# Side-chain requirements of a minibinder against a HEPN domain-containing protein

The surface covered by the binder is a patch of helices and loops on a HEPN domain-containing protein from Verrucomicrobiota. It is rich in lysine, arginine and glutamate, with a phenylalanine and a histidine set among the charges. The binder is a helical miniprotein of 69 residues.

Target sequence: MTDIELTRALERGEIASQNFHHASHLHVAWVYLSESSSVKQAADKMRNTLRAFASAAGKLEKYHETITLFWVHLLSAARARAGRRSLEEIVHANPRLLEKNFPLTYYSRERLFSETARTSWVEPDLKPLSIDAITFCSSSSPGDTSDRALSR

Starting binder sequence: LKPASEYSLKELKALAIEYQIGDYSEGEVLDLVNVLEEAIKNAPESEKAELQKAYNMAYKTYEEVKNGQ

In silico complex, binder last:
């Protein structure tokens, strides 16, 4: 199933909860970022889709606003620096992105797992949201990374 | 997980939320339920109501995981 097919099936309520994993979140967010004119528009789509998905499963309390928007913002920044790289290539070079606890690099547990963070966006308290923890140069990439524009 | 005495009320409340939204195993969730039960036994009266809410959340999570939810 392609990322686009996954996203459309999710929107139509055709994905069972047991078949929707953290990697699925990343792929859907990437599709919305690709389709949207702004990060805000992608975030709005992600929120609406995931809330509808959780509600249909009778598990709306599992929806988490800050975690959802964290991944949209992080992937937006990564996408802006990706050049020609796909999400799969970025994840391959940065396997920590598949760890559901990666947001704890930026948030304390107390802030991230608060009712306020569950229902609204809260800013990170440990360090600013940035892509510094994400590698864009893998050993399999040629030397034409984001630095290509700087070197000649 | 640490013994209940090593967690603050805020930390125990955060754990209940983390386990509710995460993909923890039946055994892992049961461990949290047991920590919260111990915390309630030893808590000052002023904290028992909030700890009971966290316990109820963790217990509901445990039941959902146990039943394949």
């Amino acid at each position: 199933m392609t990322d686009i097919e996954l996203t459309r099936a999710l929107e139509r309520g055709e994905i069972a909860s047991q078949n929707f994993h953290h990697a699925s979140h990343l792929h859907v967010a990437w599709v919305y970022l690709s389709e949207s004119s702004s990060v805000k528009q992608a975030a709005d789509k992600m929120r609406n889709t995931l809330r509808a998905f959780a509600s249909a499963a009778g598990k709306l309390e599992k929806y988490h606003e800050t975690i959802t928007l964290f991944w949209v913002h992080l992937l937006s920044a990564a996408r802006a620096r990706a050049g020609r790289r796909s999400l799969e290539e970025i994840v391959h070079a940065n396997p920590r992105l598949l760890e559901k606890n990666f947001p704890l690099t930026y948030y304390s547990r107390e802030r991230l797992f608060s009712e306020t963070a569950r229902t609204s966006w809260v800013e990170p308290d440990l360090k600013p949201l940035s892509i510094d923890a994400i590698t864009f140069c893998s050993s399999s990439s040629p030397g034409d990374t984001s630095d290509r524009a700087l070197s000649r | 997980l640490k013994p209940a005495s090593e967690y603050s009320l805020k930390e125990l409340k955060a754990l209940a939320i983390e386990y509710q939204i995460g993909d923890y195993s039946e055994g892992e969730v049961l461990d949290l339920v047991n920590v919260l039960e111990e915390a309630i036994k030893n808590a000052p009266e002023s904290e028992k109501a909030e700890l009971q809410k966290a316990y109820n959340m963790a217990y509901k999570t445990y039941e959902e995981v146990k039943n394949g939810q």

All structures and binding effects described here are computed rather than measured. Each round mutates the parent sequence, meaning the best design up to that point, and is judged against it.

In the starting model, the binder engages mainly through helix 1 and the following loop. Its Ile17, Glu18 and Ile21 gather around target Phe113, while its Glu18 and Asp23 form salt bridges with target Arg109 and Lys100, respectively.

## Round 1: E18S

Carrying E18S, the modelled complex appears far less stable than that of the parent sequence. Binder Glu18, in helix 1, pairs with target Arg109 and rests against target Phe113. Serine is uncharged and much shorter, so it probably gives up both interactions, although the variant has no reliable pose in which to check this.

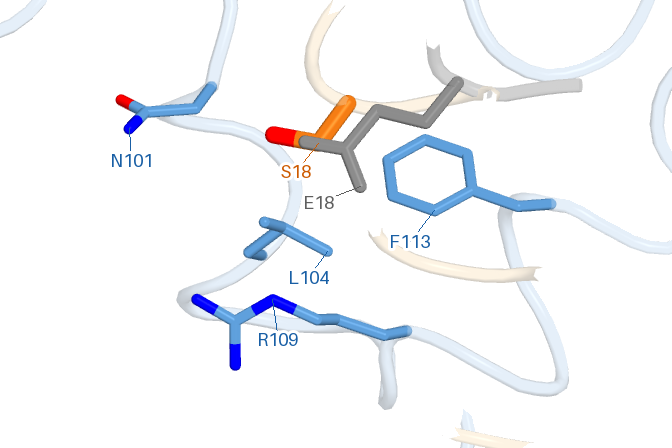
Close-up of E18S, with the old side chain in gray, the new one in orange, and target Asn101, Leu104, Arg109 and Phe113 in blue. Dashes in these pictures mark polar contacts in a single prediction; the text counts only contacts that most of the models share.

## Round 2: M57L

With M57L installed, the design is predicted to be an inferior binder. Met57, in binder helix 3, has no persistent contact with the target at this stage, and the leucine variant cannot be placed with confidence. Leucine is branched and less flexible than methionine, but the contacts do not explain the loss.

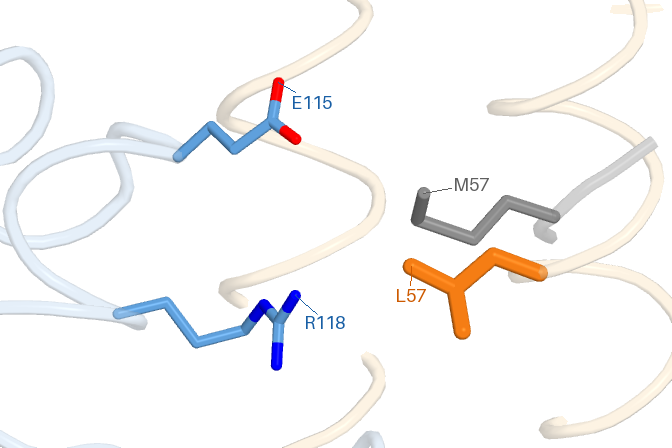
Close-up of M57L with target Glu115 and Arg118.

## Round 3: A14V/E18N/K60L

The A14V/E18N/K60L variant is computed to bind far less strongly than the parent sequence. Beforehand, Ala14 in binder helix 1 grazes target Arg109, Glu110 and Phe113, and Lys60 in binder helix 3 has no lasting partner; afterwards, the pose is uncertain. Asparagine at binder position 18, like serine, cannot form the salt bridge to target Arg109. This is a plausible cause, though the other mutations may contribute.

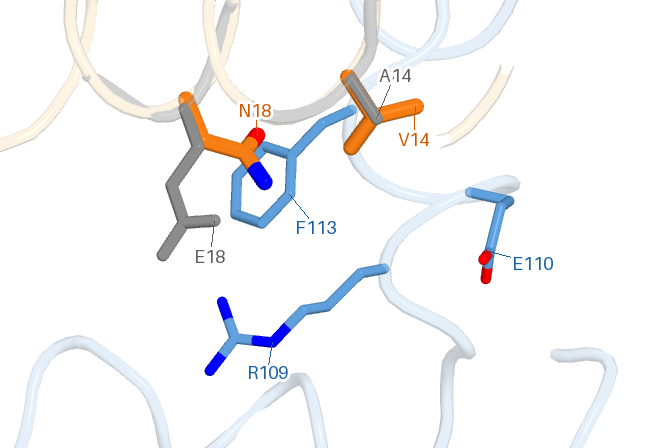
E18N and A14V laid onto the parent's pose, beside target Arg109, Glu110 and Phe113.

## Round 4: Q69P

According to the structural model, Q69P decreases binding to the target. The binder's terminal Gln69 makes a backbone hydrogen bond with target Lys59, whereas the proline variant finds no well-defined placement. Proline restricts the backbone and lacks an amide hydrogen, either of which could disturb that bond. The starting design remains the parent sequence.

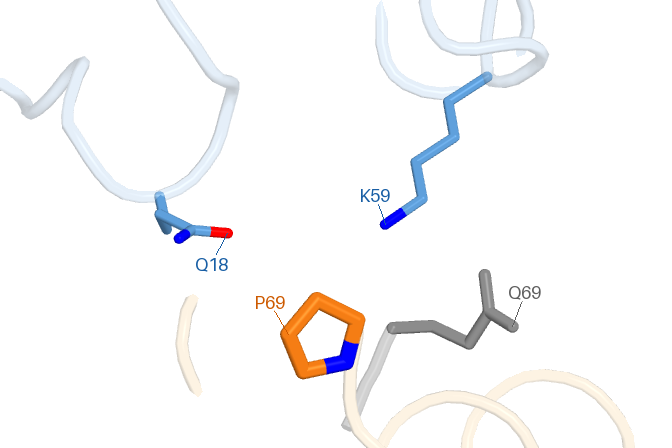
Q69P laid onto the parent's pose, with target Gln18 and Lys59.

## Round 5: G22M

Incorporating G22M is expected to boost affinity. Gly22, in the loop after binder helix 1, only brushes target Lys62 and Lys100, while methionine packs against target Lys100 and Phe113. A flexible nonpolar chain suits both an aromatic ring and the hydrocarbon stem of a lysine, and probably fills space that glycine leaves empty.

Nearby, binder Ile21 gains a backbone hydrogen bond to target Lys100 but stops packing against target Lys62 and Phe113. Target Lys62 instead lies against binder Gln20 and forms a salt bridge with binder Glu64. G22M is carried forward.

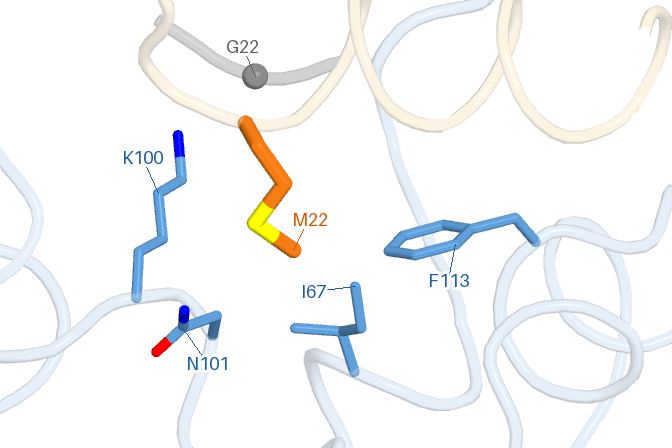
Close-up of G22M with target Ile67, Lys100, Asn101 and Phe113.

## Round 6: G68Y

With G68Y, the computed complex appears less stable than that of the new parent sequence. Gly68, in the binder's tail, makes no sustained target contact, and tyrosine merely skims target Gln18 and Lys59. Meanwhile binder Lys10 loses its packing and salt bridge with target Glu110, so the ring seems to add too little to offset a loss elsewhere.

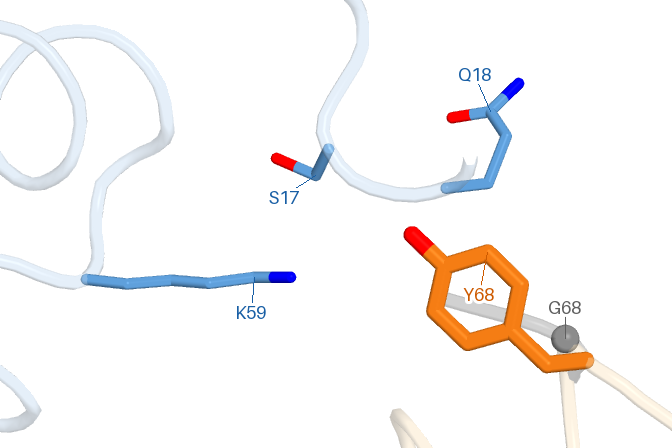
Close-up of G68Y with target Ser17, Gln18 and Lys59.

## Round 7: A14K/Y24Q/K60R

Once A14K/Y24Q/K60R is installed, the prediction is of a greatly inferior binder. In the parent sequence, binder Ala14 sits against target Phe113, binder loop residue Tyr24 lightly touches target Arg109, and binder Lys60 now pairs with target Glu61. The variant yields no trustworthy pose. Arginine preserves the charge at position 60, which makes a long lysine in alanine's place the more obvious suspect, but the effects cannot be separated.

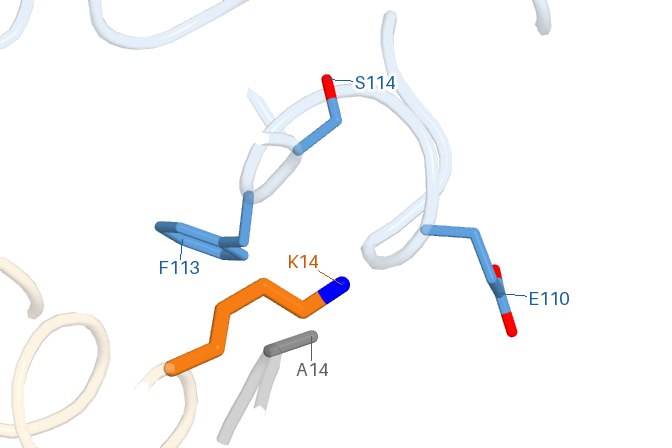
Close-up of A14K with target Glu110, Phe113 and Ser114.

## Round 8: K10H

Assessed against the target, the K10H variant is predicted to bind much more weakly than the parent sequence. Lys10, in binder helix 1, packs and forms a salt bridge with target Glu110; histidine, shorter and mostly neutral, hardly reaches it.

The pose shifts, and the salt bridges from binder Asp23 and Lys60 to target Lys100 and Glu61 disappear, as does the backbone hydrogen bond of binder Ile21. New contacts, from binder Leu15 to target Arg109 and from binder Asp23 and Tyr24 to target Lys100, apparently do not compensate. Lys10 may therefore help to orient this parent.

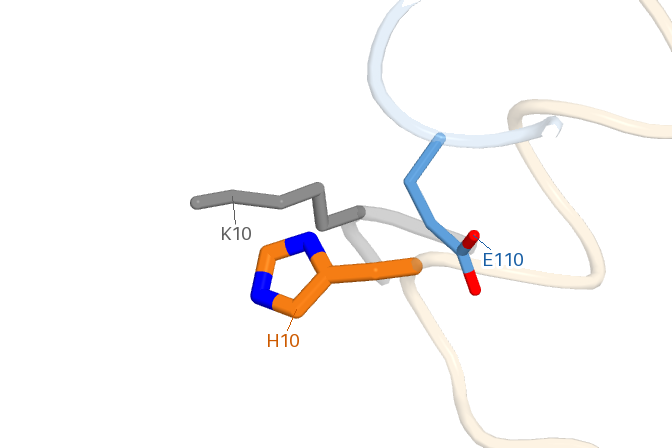
Close-up of K10H with target Glu110.

## Round 9: Q20A

In the structural model, Q20A increases binding to the target. Gln20, late in binder helix 1, lies against target Lys62 and hydrogen-bonds to target Arg118. Alanine keeps only the packing, but binder Thr61 gains a hydrogen bond to target Lys62, and binder Glu64 comes to rest on target Lys59. The smaller, helix-favoring residue may let helix 3 settle against the target, outweighing the lost bond. Q20A joins G22M in the parent sequence.

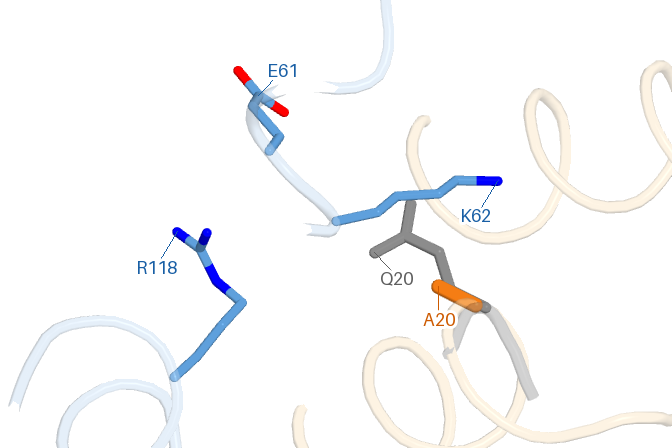
Close-up of Q20A with target Glu61, Lys62 and Arg118.

## Round 10: E63L

Incorporating E63L is not expected to alter affinity appreciably. Neither glutamate nor leucine at this position in binder helix 3 keeps contact with the target, which fits the indifference to charge. The parent sequence is unchanged.

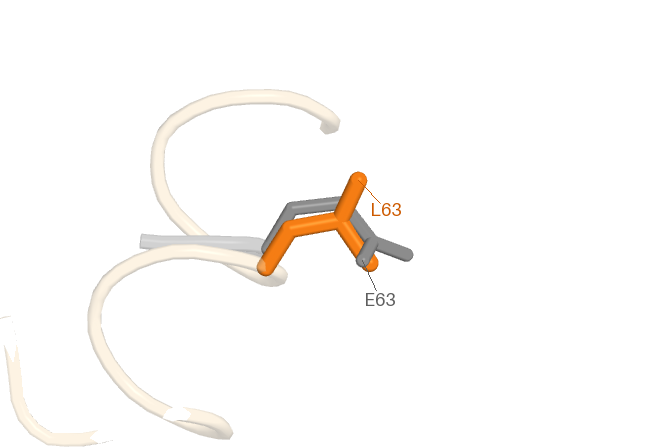
Close-up of E63L, with no target residue near enough to be drawn.

## Round 11: I17Y/E28K/E64Y

Carrying I17Y/E28K/E64Y, the modelled complex appears far less stable than that of the parent sequence. Binder Ile17 normally lies against target Phe113 and Arg118, binder Glu64 engages target Lys59 and Lys62, and Glu28 in binder helix 2 has no regular partner. Tyrosine might crowd position 17 and cannot keep the salt bridge at position 64. With no dependable pose and simultaneous changes, the cause remains unassigned.

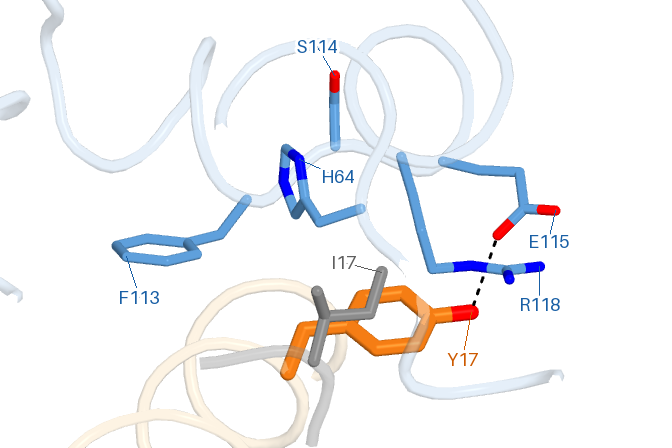
Close-up of I17Y with target His64, Phe113, Ser114, Glu115 and Arg118.

## Round 12: K41E

With K41E installed, the design is predicted to be a roughly equivalent binder. Position 41, in binder helix 2, holds no target contact before or after, so the reversed charge is probably too remote to matter. The mutation is not retained.

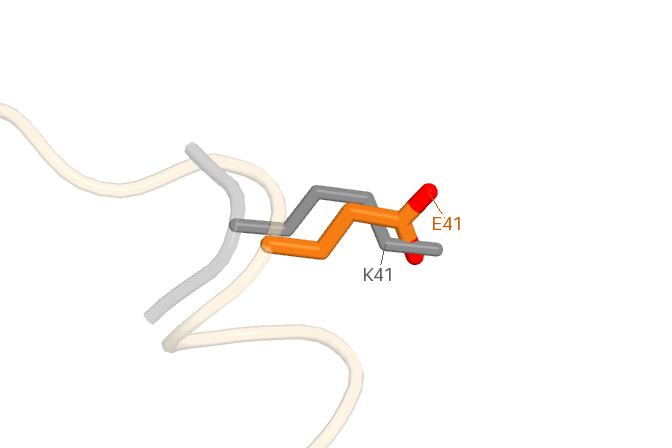
Close-up of K41E, with no target residue within drawing range.

## Round 13: M22W

The M22W variant is computed to bind less strongly than the parent sequence. Binder Met22 contacts target Lys100, Asn101 and Phe113, and tryptophan extends this to target Ile67 and Leu104. However, binder Ile21 loses its backbone hydrogen bond to target Lys100, binder Ile17 trades target Arg118 for Ser114, and the contacts around target Lys62 rearrange. The rigid indole seems to win its larger footprint by displacing well-placed neighbors, and methionine stays.

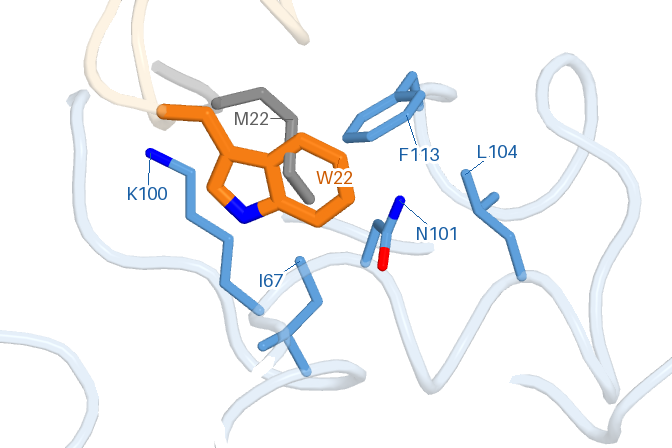
Close-up of M22W with target Ile67, Lys100, Asn101, Leu104 and Phe113.

## Round 14: A14E

According to the model, A14E decreases binding to the target. Glutamate at binder position 14 retains alanine's contact with target Phe113 but brings a negative charge close to target Glu110. Repulsion is a likely cause, perhaps compounded by the loss of the hydrogen bond between binder Thr61 and target Lys62.

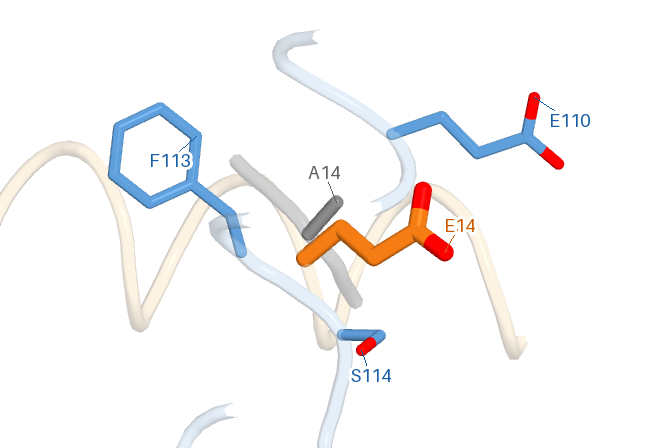
Close-up of A14E with target Glu110, Phe113 and Ser114.

## Round 15: I21V/I40V/E63L

Incorporating I21V/I40V/E63L is predicted to raise affinity. At the end of binder helix 1, Ile21 packs against target His64 and Ile67; valine meets target His64 and Phe113 instead, preserving the backbone hydrogen bond to target Lys100. Binder positions 40, in helix 2, and 63 stay out of steady contact.

Since E63L alone changes little, a better fit of the smaller valine is a reasonable inference, although an indirect effect of I40V cannot be excluded. All three mutations enter the parent sequence.

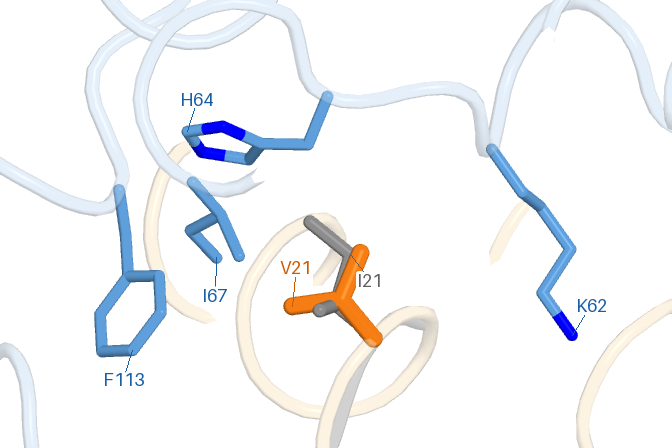
Close-up of I21V with target Lys62, His64, Ile67 and Phe113.

## Round 16: A14I/I17V/V21I

With A14I/I17V/V21I, the computed complex appears much less stable than that of the parent sequence. Binder Ile14 reaches beyond target Phe113 to Arg109 and Glu110, while binder Val17 keeps target Phe113 but loses Arg118. The restored binder Ile21 meets target His64 and Arg118, giving up Phe113 and the bond to Lys100.

In the shifted pose, binder Tyr24 and Gln69 gain contacts, but binder Ala20, Met22 and Asp23 lose theirs with target Lys62, Asn101 and Lys100, respectively. Redistributing bulk along helix 1 may unseat the following loop, though no single mutation can be blamed.

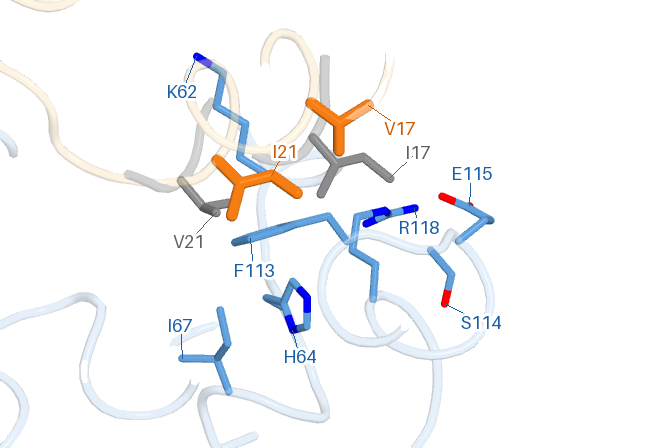
Close-up of V21I and I17V with target residues including Lys62, His64, Phe113 and Arg118.

## Round 17: E18K/A20V/E64K

With E18K/A20V/E64K installed, the design is expected to be a far poorer binder. Binder Glu18 and Glu64 pair with target Arg109 and Lys62 in the parent sequence, so lysines would turn attraction into repulsion. Valine also adds bulk where binder Ala20 meets target Lys62. These explanations are tentative, because the mutations arrive together and the variant's pose is unresolved.

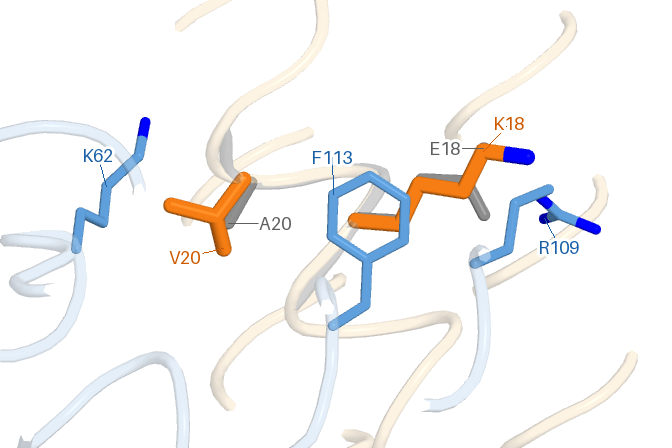
E18K and A20V laid onto the parent's pose, with target Lys62, Arg109 and Phe113.

## The Q20A/I21V/G22M/I40V/E63L design

The best design overall is the one from round 15, which is predicted to bind far better than the starting design and has a confidently modelled interface.

Final binder sequence: LKPASEYSLKELKALAIEYAVMDYSEGEVLDLVNVLEEAVKNAPESEKAELQKAYNMAYKTYLEVKNGQ

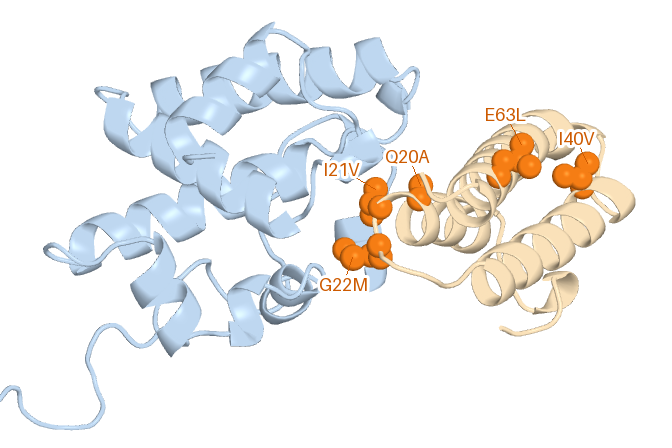
The whole final complex, with the target in pale blue, the binder in pale orange and the side chains that differ from the start as orange spheres.

## What the target wants from a binder

The predictions favor a closely fitted cluster around target Phe113, supplied by binder Ala14, Ile17, Glu18, Val21 and Met22. Size appears to matter as much as hydrophobicity. On the binder, methionine outperforms both glycine and tryptophan at position 22, and alanine outperforms glutamine at position 20. Support for isoleucine at 17 and valine at 21 comes only from combined mutations.

Around this cluster, the models favor complementary charges: binder Glu18, Asp23 and Glu64 opposite target Arg109, Lys100 and Lys62, and binder Lys60 opposite target Glu61. They also favor keeping binder Met57, which ultimately rests on target Glu61, and binder Lys10, although its pairing with target Glu110 is not among the final contacts. Binder positions 41 and 63 tolerate the substitutions tried.

The predictions argue against removing the acid at binder position 18, placing an acid or probably any bulky residue at 14, and introducing tyrosine at 68 or proline at 69. More generally, they disfavor added bulk that gains local contact at the expense of the surrounding salt bridges or the backbone hydrogen bond between binder position 21 and target Lys100.